Mutating a nanobody against a DUF1902 domain-containing protein

The target, a DUF1902 domain-containing protein from Enterobacterales: MGVVITRIEAFVVNVIHDDMWIAECDELGLVTEAKTYDELTEKVWEIAPELYEINGLGDHSEVFRLKFVQEQSSDSRVAL

The starting nanobody: EVQLVESGGGLVQAGGSLRLSCVASGISISNDRLAWYRQPPGNERDWVATILGDKTALADSVKGRFTVSRDNAKNTLYLQMNSLEPEDTATYYCWDGNNKIWGQGTLVTVSS

Structure prediction before any mutation:
Amino acid sequence: MGVVITRIEAFVVNVIHDDMWIAECDELGLVTEAKTYDELTEKVWEIAPELYEINGLGDHSEVFRLKFVQEQSSDSRVAL
Amino acid sequence: EVQLVESGGGLVQAGGSLRLSCVASGISISNDRLAWYRQPPGNERDWVATILGDKTALADSVKGRFTVSRDNAKNTLYLQMNSLEPEDTATYYCWDGNNKIWGQGTLVTVSS
Repeated sequence: MGVVITRIEAFVVNVIHDDMWIAECDELGLVTEAKTYDELTEKVWEIAPELYEINGLGDHSEVFRLKFVQEQSSDSRVAL
Repeated sequence: EVQLVESGGGLVQAGGSLRLSCVASGISISNDRLAWYRQPPGNERDWVATILGDKTALADSVKGRFTVSRDNAKNTLYLQMNSLEPEDTATYYCWDGNNKIWGQGTLVTVSS
């Protein structure tokens, strides 16, 4: 997967749940938050294409990928 | 210390205009990814606009009504808000994506 092919369009979106769901992607300069995980992913996908273009990474004819990454520990659970 | 300070918020009638300012101190913002976010009462913070170099991006809900700009000589980010609607009521925050710093916010209330 990421080991075989490295594409600039595959950006890591870090997901944190702290009172609400928060997404951060440093490569795109993206920060957003939502009450639910589903709303969060919708907001990320509304924003990310605009930031992809304004950062000079490509244009709208290109396909880019996002990796949503969240860590959870055994002593705390986060409802999706 | 390093700060972003917003100003220009207030009470305005629907259809009106406001210009928000975000003055940076302790850092230069001239090459940074800068953004405006807003938090409606009782809701999460939503993305409004981003500026990087000469390029800008705006949320669909504000396209055609809001404009983001900056003045590097004054180390200031602006948000020009026109044709304001009650749903634009929120606390507006500026954000520097390079330094990961938020301003403290300025309240905009749009009355019908």

The target site combines a strand carrying V31 and E33, an acidic patch around D26 and E27, and a helical face bearing I47, E50, L51, I54 and N55. The nanobody meets it with its framework and all three CDR loops. Numbering is sequential along each chain, with no antibody scheme. Every structure and binding outcome here is computed, with no measurement behind it.

Variant 1. Does R33N with A57G gain or lose affinity compared with the starting nanobody? Prediction: neither; affinity is about the same. In CDR1, the binder's R33 hydrogen-bonds to target N55 and the backbone of D26 and E27, and rests on G29. The shorter asparagine keeps only the bond to N55. In CDR2, glycine loosens position 57's packing on target I54. These losses seem tolerable, but the starting design remains the running best.

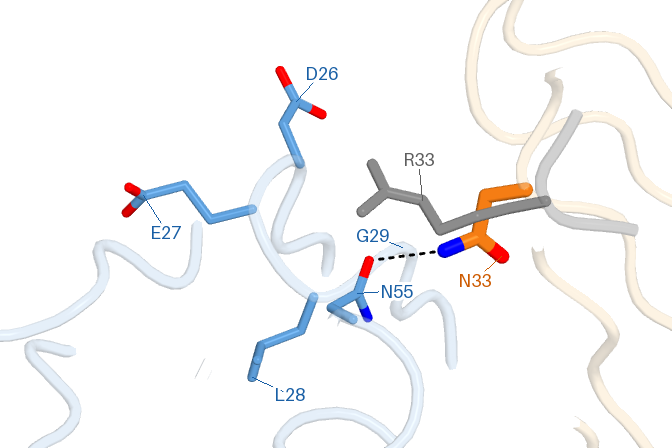
R33N near target D26, E27, G29 and N55, with the old side chain gray, the new one orange and target residues blue. Each close-up shows one of several predicted models, with close polar atoms joined by dashes; only those that persist from model to model count as bonds in the text.

Variant 2. How do I51D and A57H, both in CDR2, affect affinity? Prediction: it decreases sharply. The binder's I51 grazes target I54 and A57 packs against it. The variant has no reliable modelled pose, so its contacts are unknown. A charge replacing a hydrophobic side chain, or a ring replacing a methyl group, may fit poorly here.

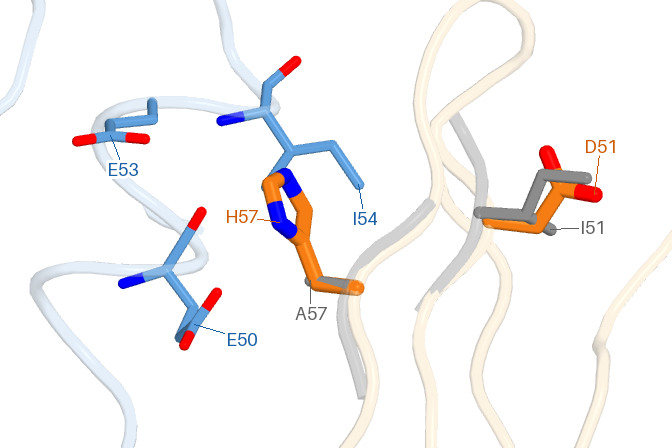
A57H and I51D overlaid on the earlier pose, near target E50, E53 and I54.

Variant 3. Do R33Y and A57N make the nanobody bind better? Prediction: no, it binds worse. No convincing complex emerges. Tyrosine may be too rigid to copy arginine's reach to the target backbone, and asparagine adds polar bulk beside target I54.

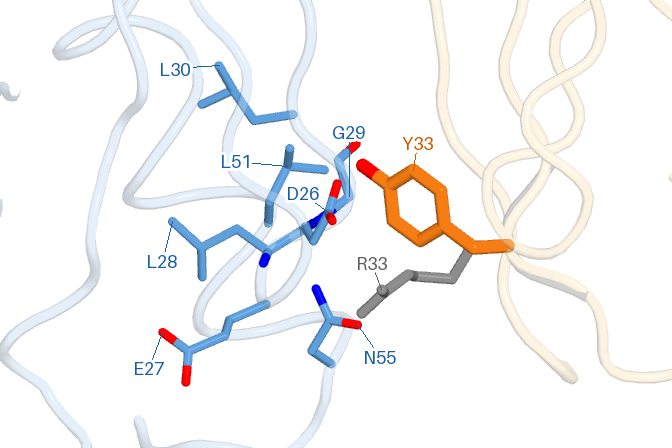
R33Y overlaid on the earlier pose, near target D26, E27, G29 and N55.

Variant 4. Is affinity gained or lost with R33V, L58K and W95S? Prediction: much is lost. The docking is uncertain. Valine has no hydrogen-bonding group, and serine removes the CDR3 ring that covers target G29 and V31; either could be costly. The binder's L58, in CDR2, only skims target E50 to begin with.

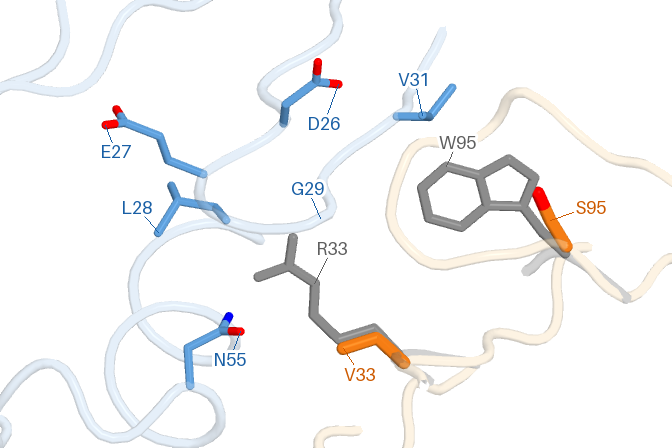
R33V and W95S overlaid on the earlier pose, near target D26, G29, V31 and N55.

Variant 5. What do R33Y, I51K and A57H do to affinity? Prediction: it decreases. Again the binder cannot be placed with confidence. Arginine's hydrogen bonds are at risk, while CDR2 takes on charge and bulk near target I54. The mutations' separate effects cannot be untangled.

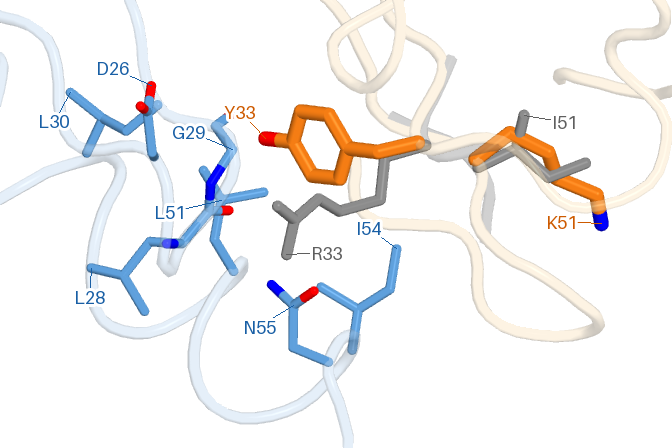
R33Y and I51K overlaid on the earlier pose, near target D26, L28, I54 and N55.

Variant 6. Does binding improve with R33Q, L52F and T56Y? Prediction: no, it stays about the same. Glutamine keeps the contacts with target G29 and N55 and bonds to the backbone of L28 in place of D26 and E27, suggesting that a neutral polar side chain can serve. In CDR2, L52 packs on target I54 and N55, whereas phenylalanine keeps only N55. Position 56 still just brushes target I54. The running best is unchanged.

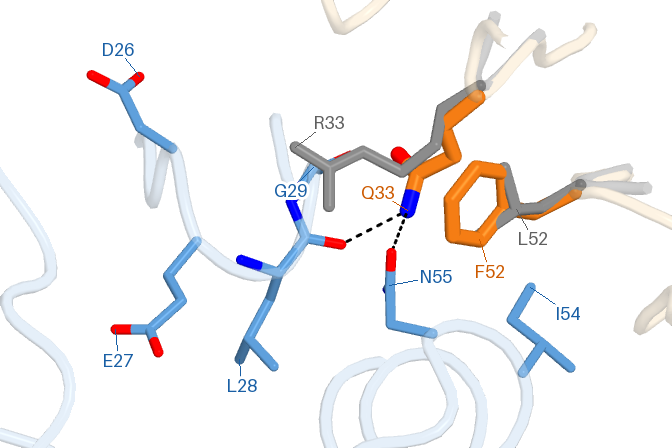
R33Q and L52F near target L28, G29, I54 and N55.

Variant 7. Does the nanobody gain or lose affinity with K55V and L58R? Prediction: it loses affinity. The binder's K55, in CDR2, lies against target I54, a contact that valine may be too short to keep. Arginine might seem suited to nearby target E50, but there is no trustworthy pose to show a pairing.

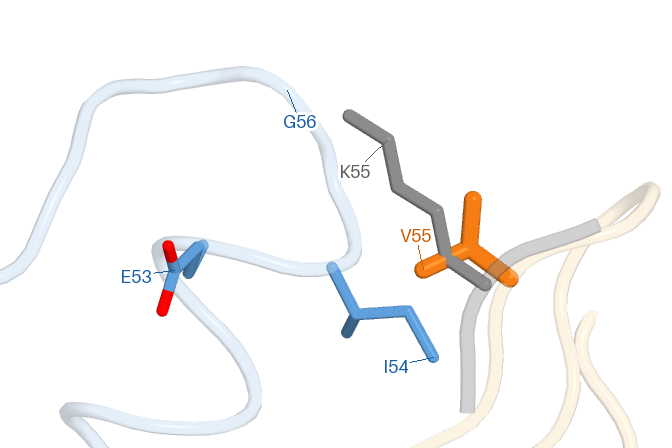
K55V near target E53, I54 and G56.

Variant 8. What is the effect of G53N, T56I and G97S on affinity? Prediction: it increases greatly. The contacts do little to explain this. In CDR2, position 53 still has no steady partner and position 56 still grazes target I54. In CDR3, serine adds a faint touch on target G29, while framework R45 stops packing on target E33. Replacing glycines may stiffen the loops helpfully. All three mutations carry forward in the new running best.

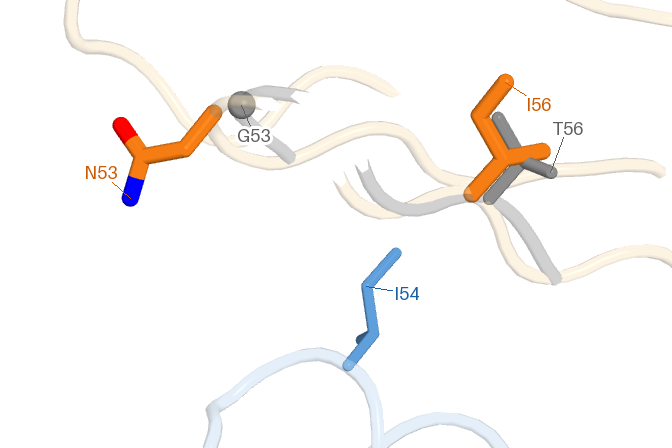
T56I and G53N near target I54.

Variant 9. Do R33V and A57K strengthen binding? Prediction: no, it is far weaker. The pose is unreliable. Valine cannot supply arginine's hydrogen bonds to the target, and lysine may crowd the spot where A57 now lightly touches target E50 and I54, despite its complementary charge.

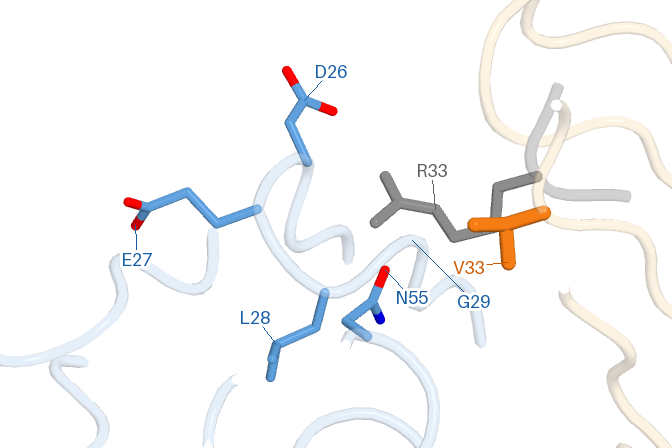
R33V near target D26, E27, G29 and N55.

Variant 10. Do I51M, A57V and S97Y bring a gain or a loss of affinity? Prediction: a loss. Yet the interface looks richer. Tyrosine hydrogen-bonds to target D26 and the backbone of C25 and D26, and packs on D26, G29 and L30. Valine presses on target E50 and I54, methionine grazes I54 as before, and the binder's R45 regains its packing on target E33. The contacts leave the result unexplained.

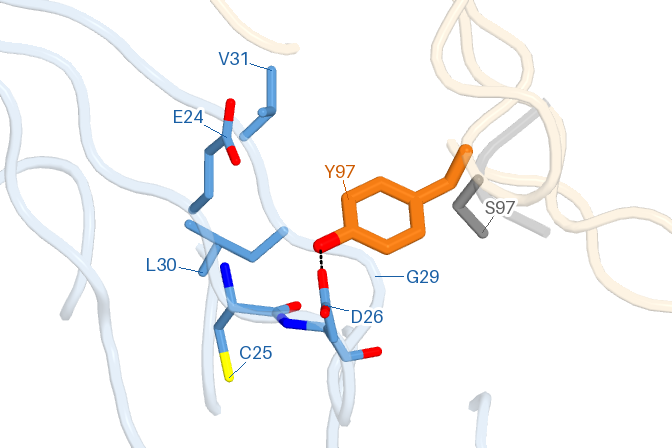
S97Y near target C25, D26, G29 and L30.

Variant 11. How does affinity respond to L52T, I56T and K100R? Prediction: it decreases. In CDR3, arginine extends lysine's salt bridge with target D26 to E24, and the binder's R45 again packs on target E33. But the smaller T52 loses target N55, keeping only I54, and T56 undoes a mutation from variant 8 with no visible change in contact. The CDR2 changes may outweigh the added bridge.

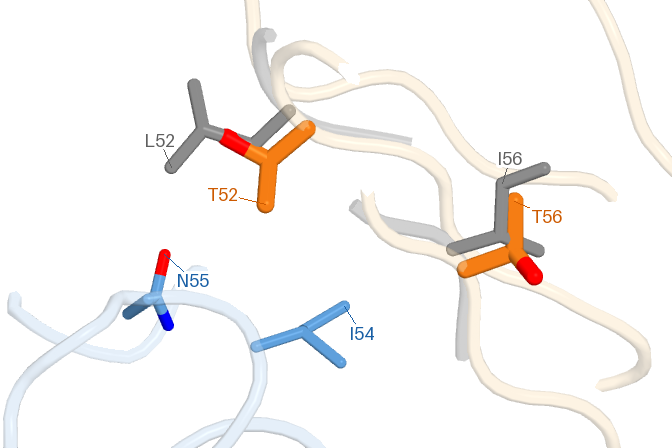
L52T and I56T near target I54 and N55.

Variant 12. Do R33K and L52I make the nanobody bind better? Prediction: yes, far better. Lysine keeps the hydrogen bonds to target N55 and the E27 backbone, giving up D26 and G29. Isoleucine packs on target I54 and N55, as leucine does. Elsewhere, the binder's S97 settles onto target G29, and R45 packs on and forms a salt bridge with target E33. The binder may sit more snugly overall, though neither mutation can be credited alone. Both carry forward in the new running best.

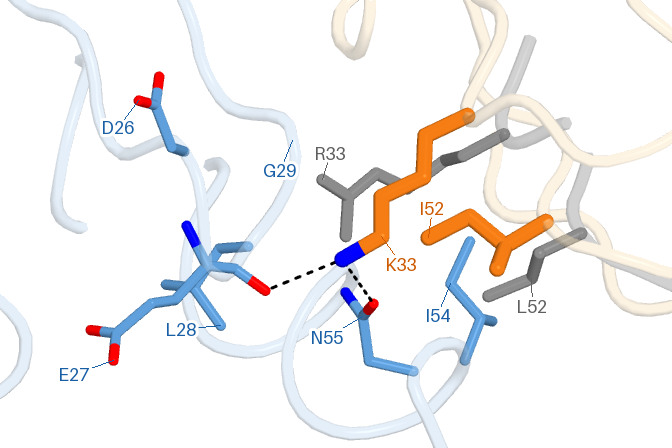
R33K and L52I near target E27, I54 and N55.

Variant 13. Is affinity gained or lost with I52K, I56T and N98T? Prediction: it drops steeply. Lysine hydrogen-bonds to and packs on target N55 but leaves I54, and the binder's R45 loses its salt bridge with target E33. Position 56 still skims target I54, and position 98 in CDR3 has no steady partner either way. The new hydrogen bond seems a poor trade for hydrophobic packing.

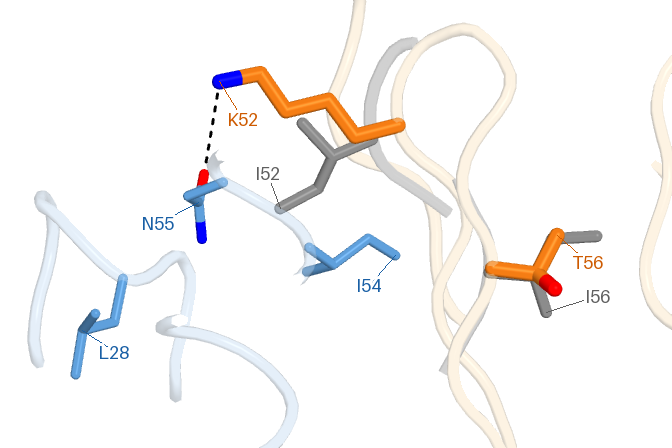
I52K and I56T near target L28, I54 and N55.

Variant 14. What effect do T50I, S97R and K100D have on affinity? Prediction: a large decrease. No dependable pose is found. The binder's K100 pairs with target E24 and D26, so aspartate plausibly turns attraction into repulsion. Larger side chains may also crowd the places where T50, in CDR2, meets target L51 and I54, and where S97 meets target G29.

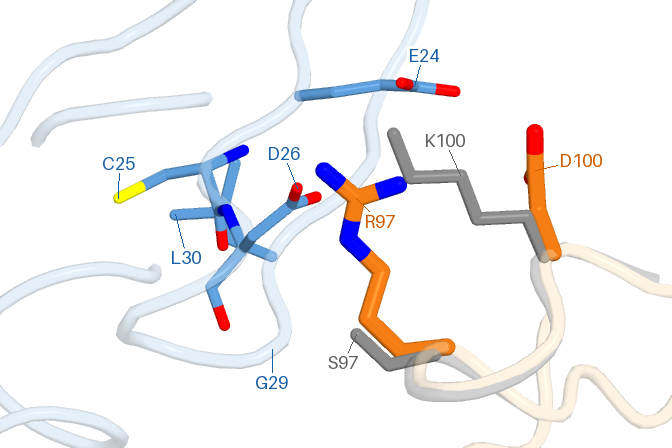
S97R and K100D overlaid on the earlier pose, near target E24, D26 and G29.

Variant 15. Does binding improve with K33W, T50L and W95I? Prediction: no, it is much worse. The placement is again in doubt. Tryptophan puts a bulky ring where lysine bonds to target E27 and N55, leucine enlarges position 50 against the target helix, and isoleucine removes the broad surface covering target V31. Any of these could be responsible.

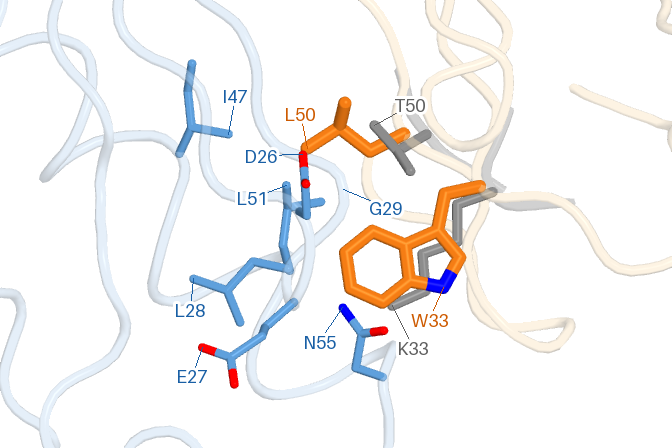
K33W and T50L overlaid on the earlier pose, near target E27, L51 and N55.

Variant 16. Do I52L, I56V and S97A gain or lose affinity? Prediction: they lose it. Each position keeps its target partners: 52 on I54 and N55, 56 lightly on I54, and 97 on G29. The binder's W95 even adds packing on target G29. The contacts offer no explanation, though fine differences in shape may matter.

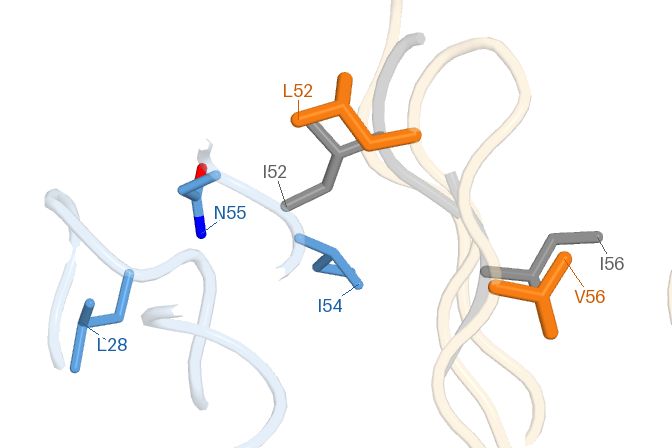
I52L and I56V near target L28, I54 and N55.

Variant 17. How do I52R, I56Q and A57V affect affinity? Prediction: it decreases greatly. With no credible pose, the cause is uncertain. Both isoleucines near target I54 become charged or polar, probably a poor match for that hydrophobic side chain, and valine adds bulk where A57 already packs on target E50 and I54.

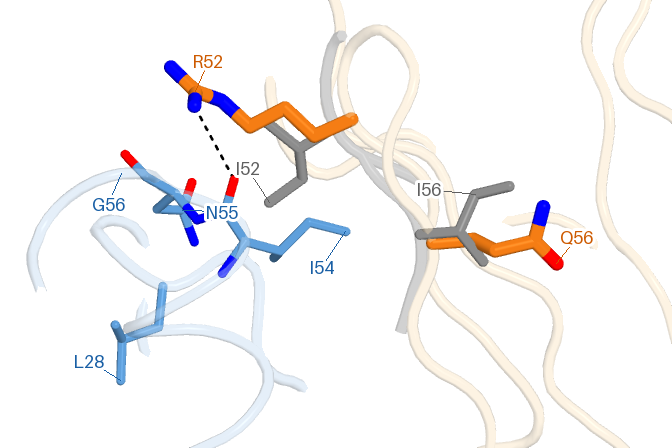
I52R and I56Q near target I54, N55 and G56.

Variant 18. Do I52L, K55R and I56T tighten binding? Prediction: no, it is far weaker. Arginine keeps lysine's packing on target I54 and adds a hydrogen bond to its backbone, and the binder's K33 gains contact with target L28. However, L52 slips off target I54, A57 loses target E50, and K100 loses its bridge to target E24. Position 56 still grazes target I54. Together, these shifts suggest a less favorable fit.

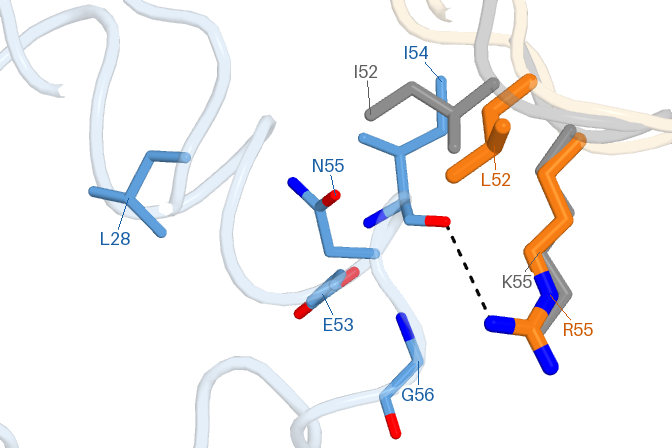
K55R and I52L near target E53, I54 and N55.

The best design overall is variant 12, which carries R33K, L52I, G53N, T56I and G97S. It has a confidently modelled interface and is predicted to bind far better than the starting nanobody.

Its sequence: EVQLVESGGGLVQAGGSLRLSCVASGISISNDKLAWYRQPPGNERDWVATIINDKIALADSVKGRFTVSRDNAKNTLYLQMNSLEPEDTATYYCWDSNNKIWGQGTLVTVSS

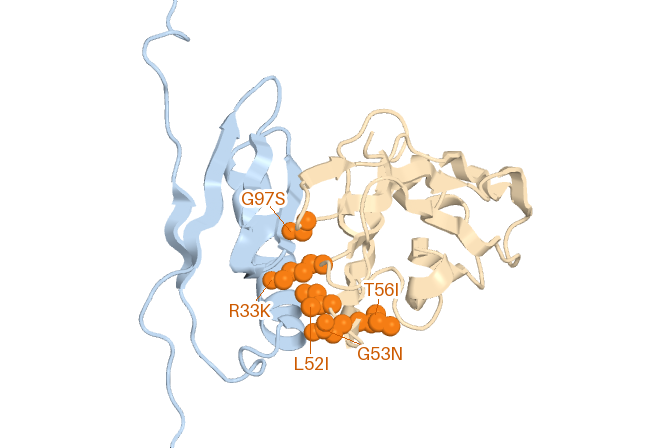
The final complex, with the target pale blue, the binder pale orange and the side chains that differ from the start as orange spheres.

What does this target want from a binder? Around target I54, the predictions favor closely fitting CDR2 side chains: isoleucine at 52, T50 and a small residue at 57, with K55 alongside. They also favor I56, despite its faint contact, since every variant that replaces it fares worse. At binder position 33, they favor a flexible hydrogen-bond donor that reaches target N55, with lysine in the best design. Small S97 suits target G29, and positively charged K100 suits target E24 and D26.

The rest of the modelled interface rests on binder Y37, W95 and W102 around target V31, W47 on target I47 and E50, and salt bridges from E44, R45 and D46 to target K35, E33 and K43. Of these binder residues, only W95 is ever mutated.

The predictions disfavor variants with valine or aromatic rings at 33, charge at 51 or 52, bulk at 50, 57 or 97, an acid at 100, or no tryptophan at 95. Because mutations always come in groups, each preference is an inference, and extra contacts alone are no promise of better predicted binding.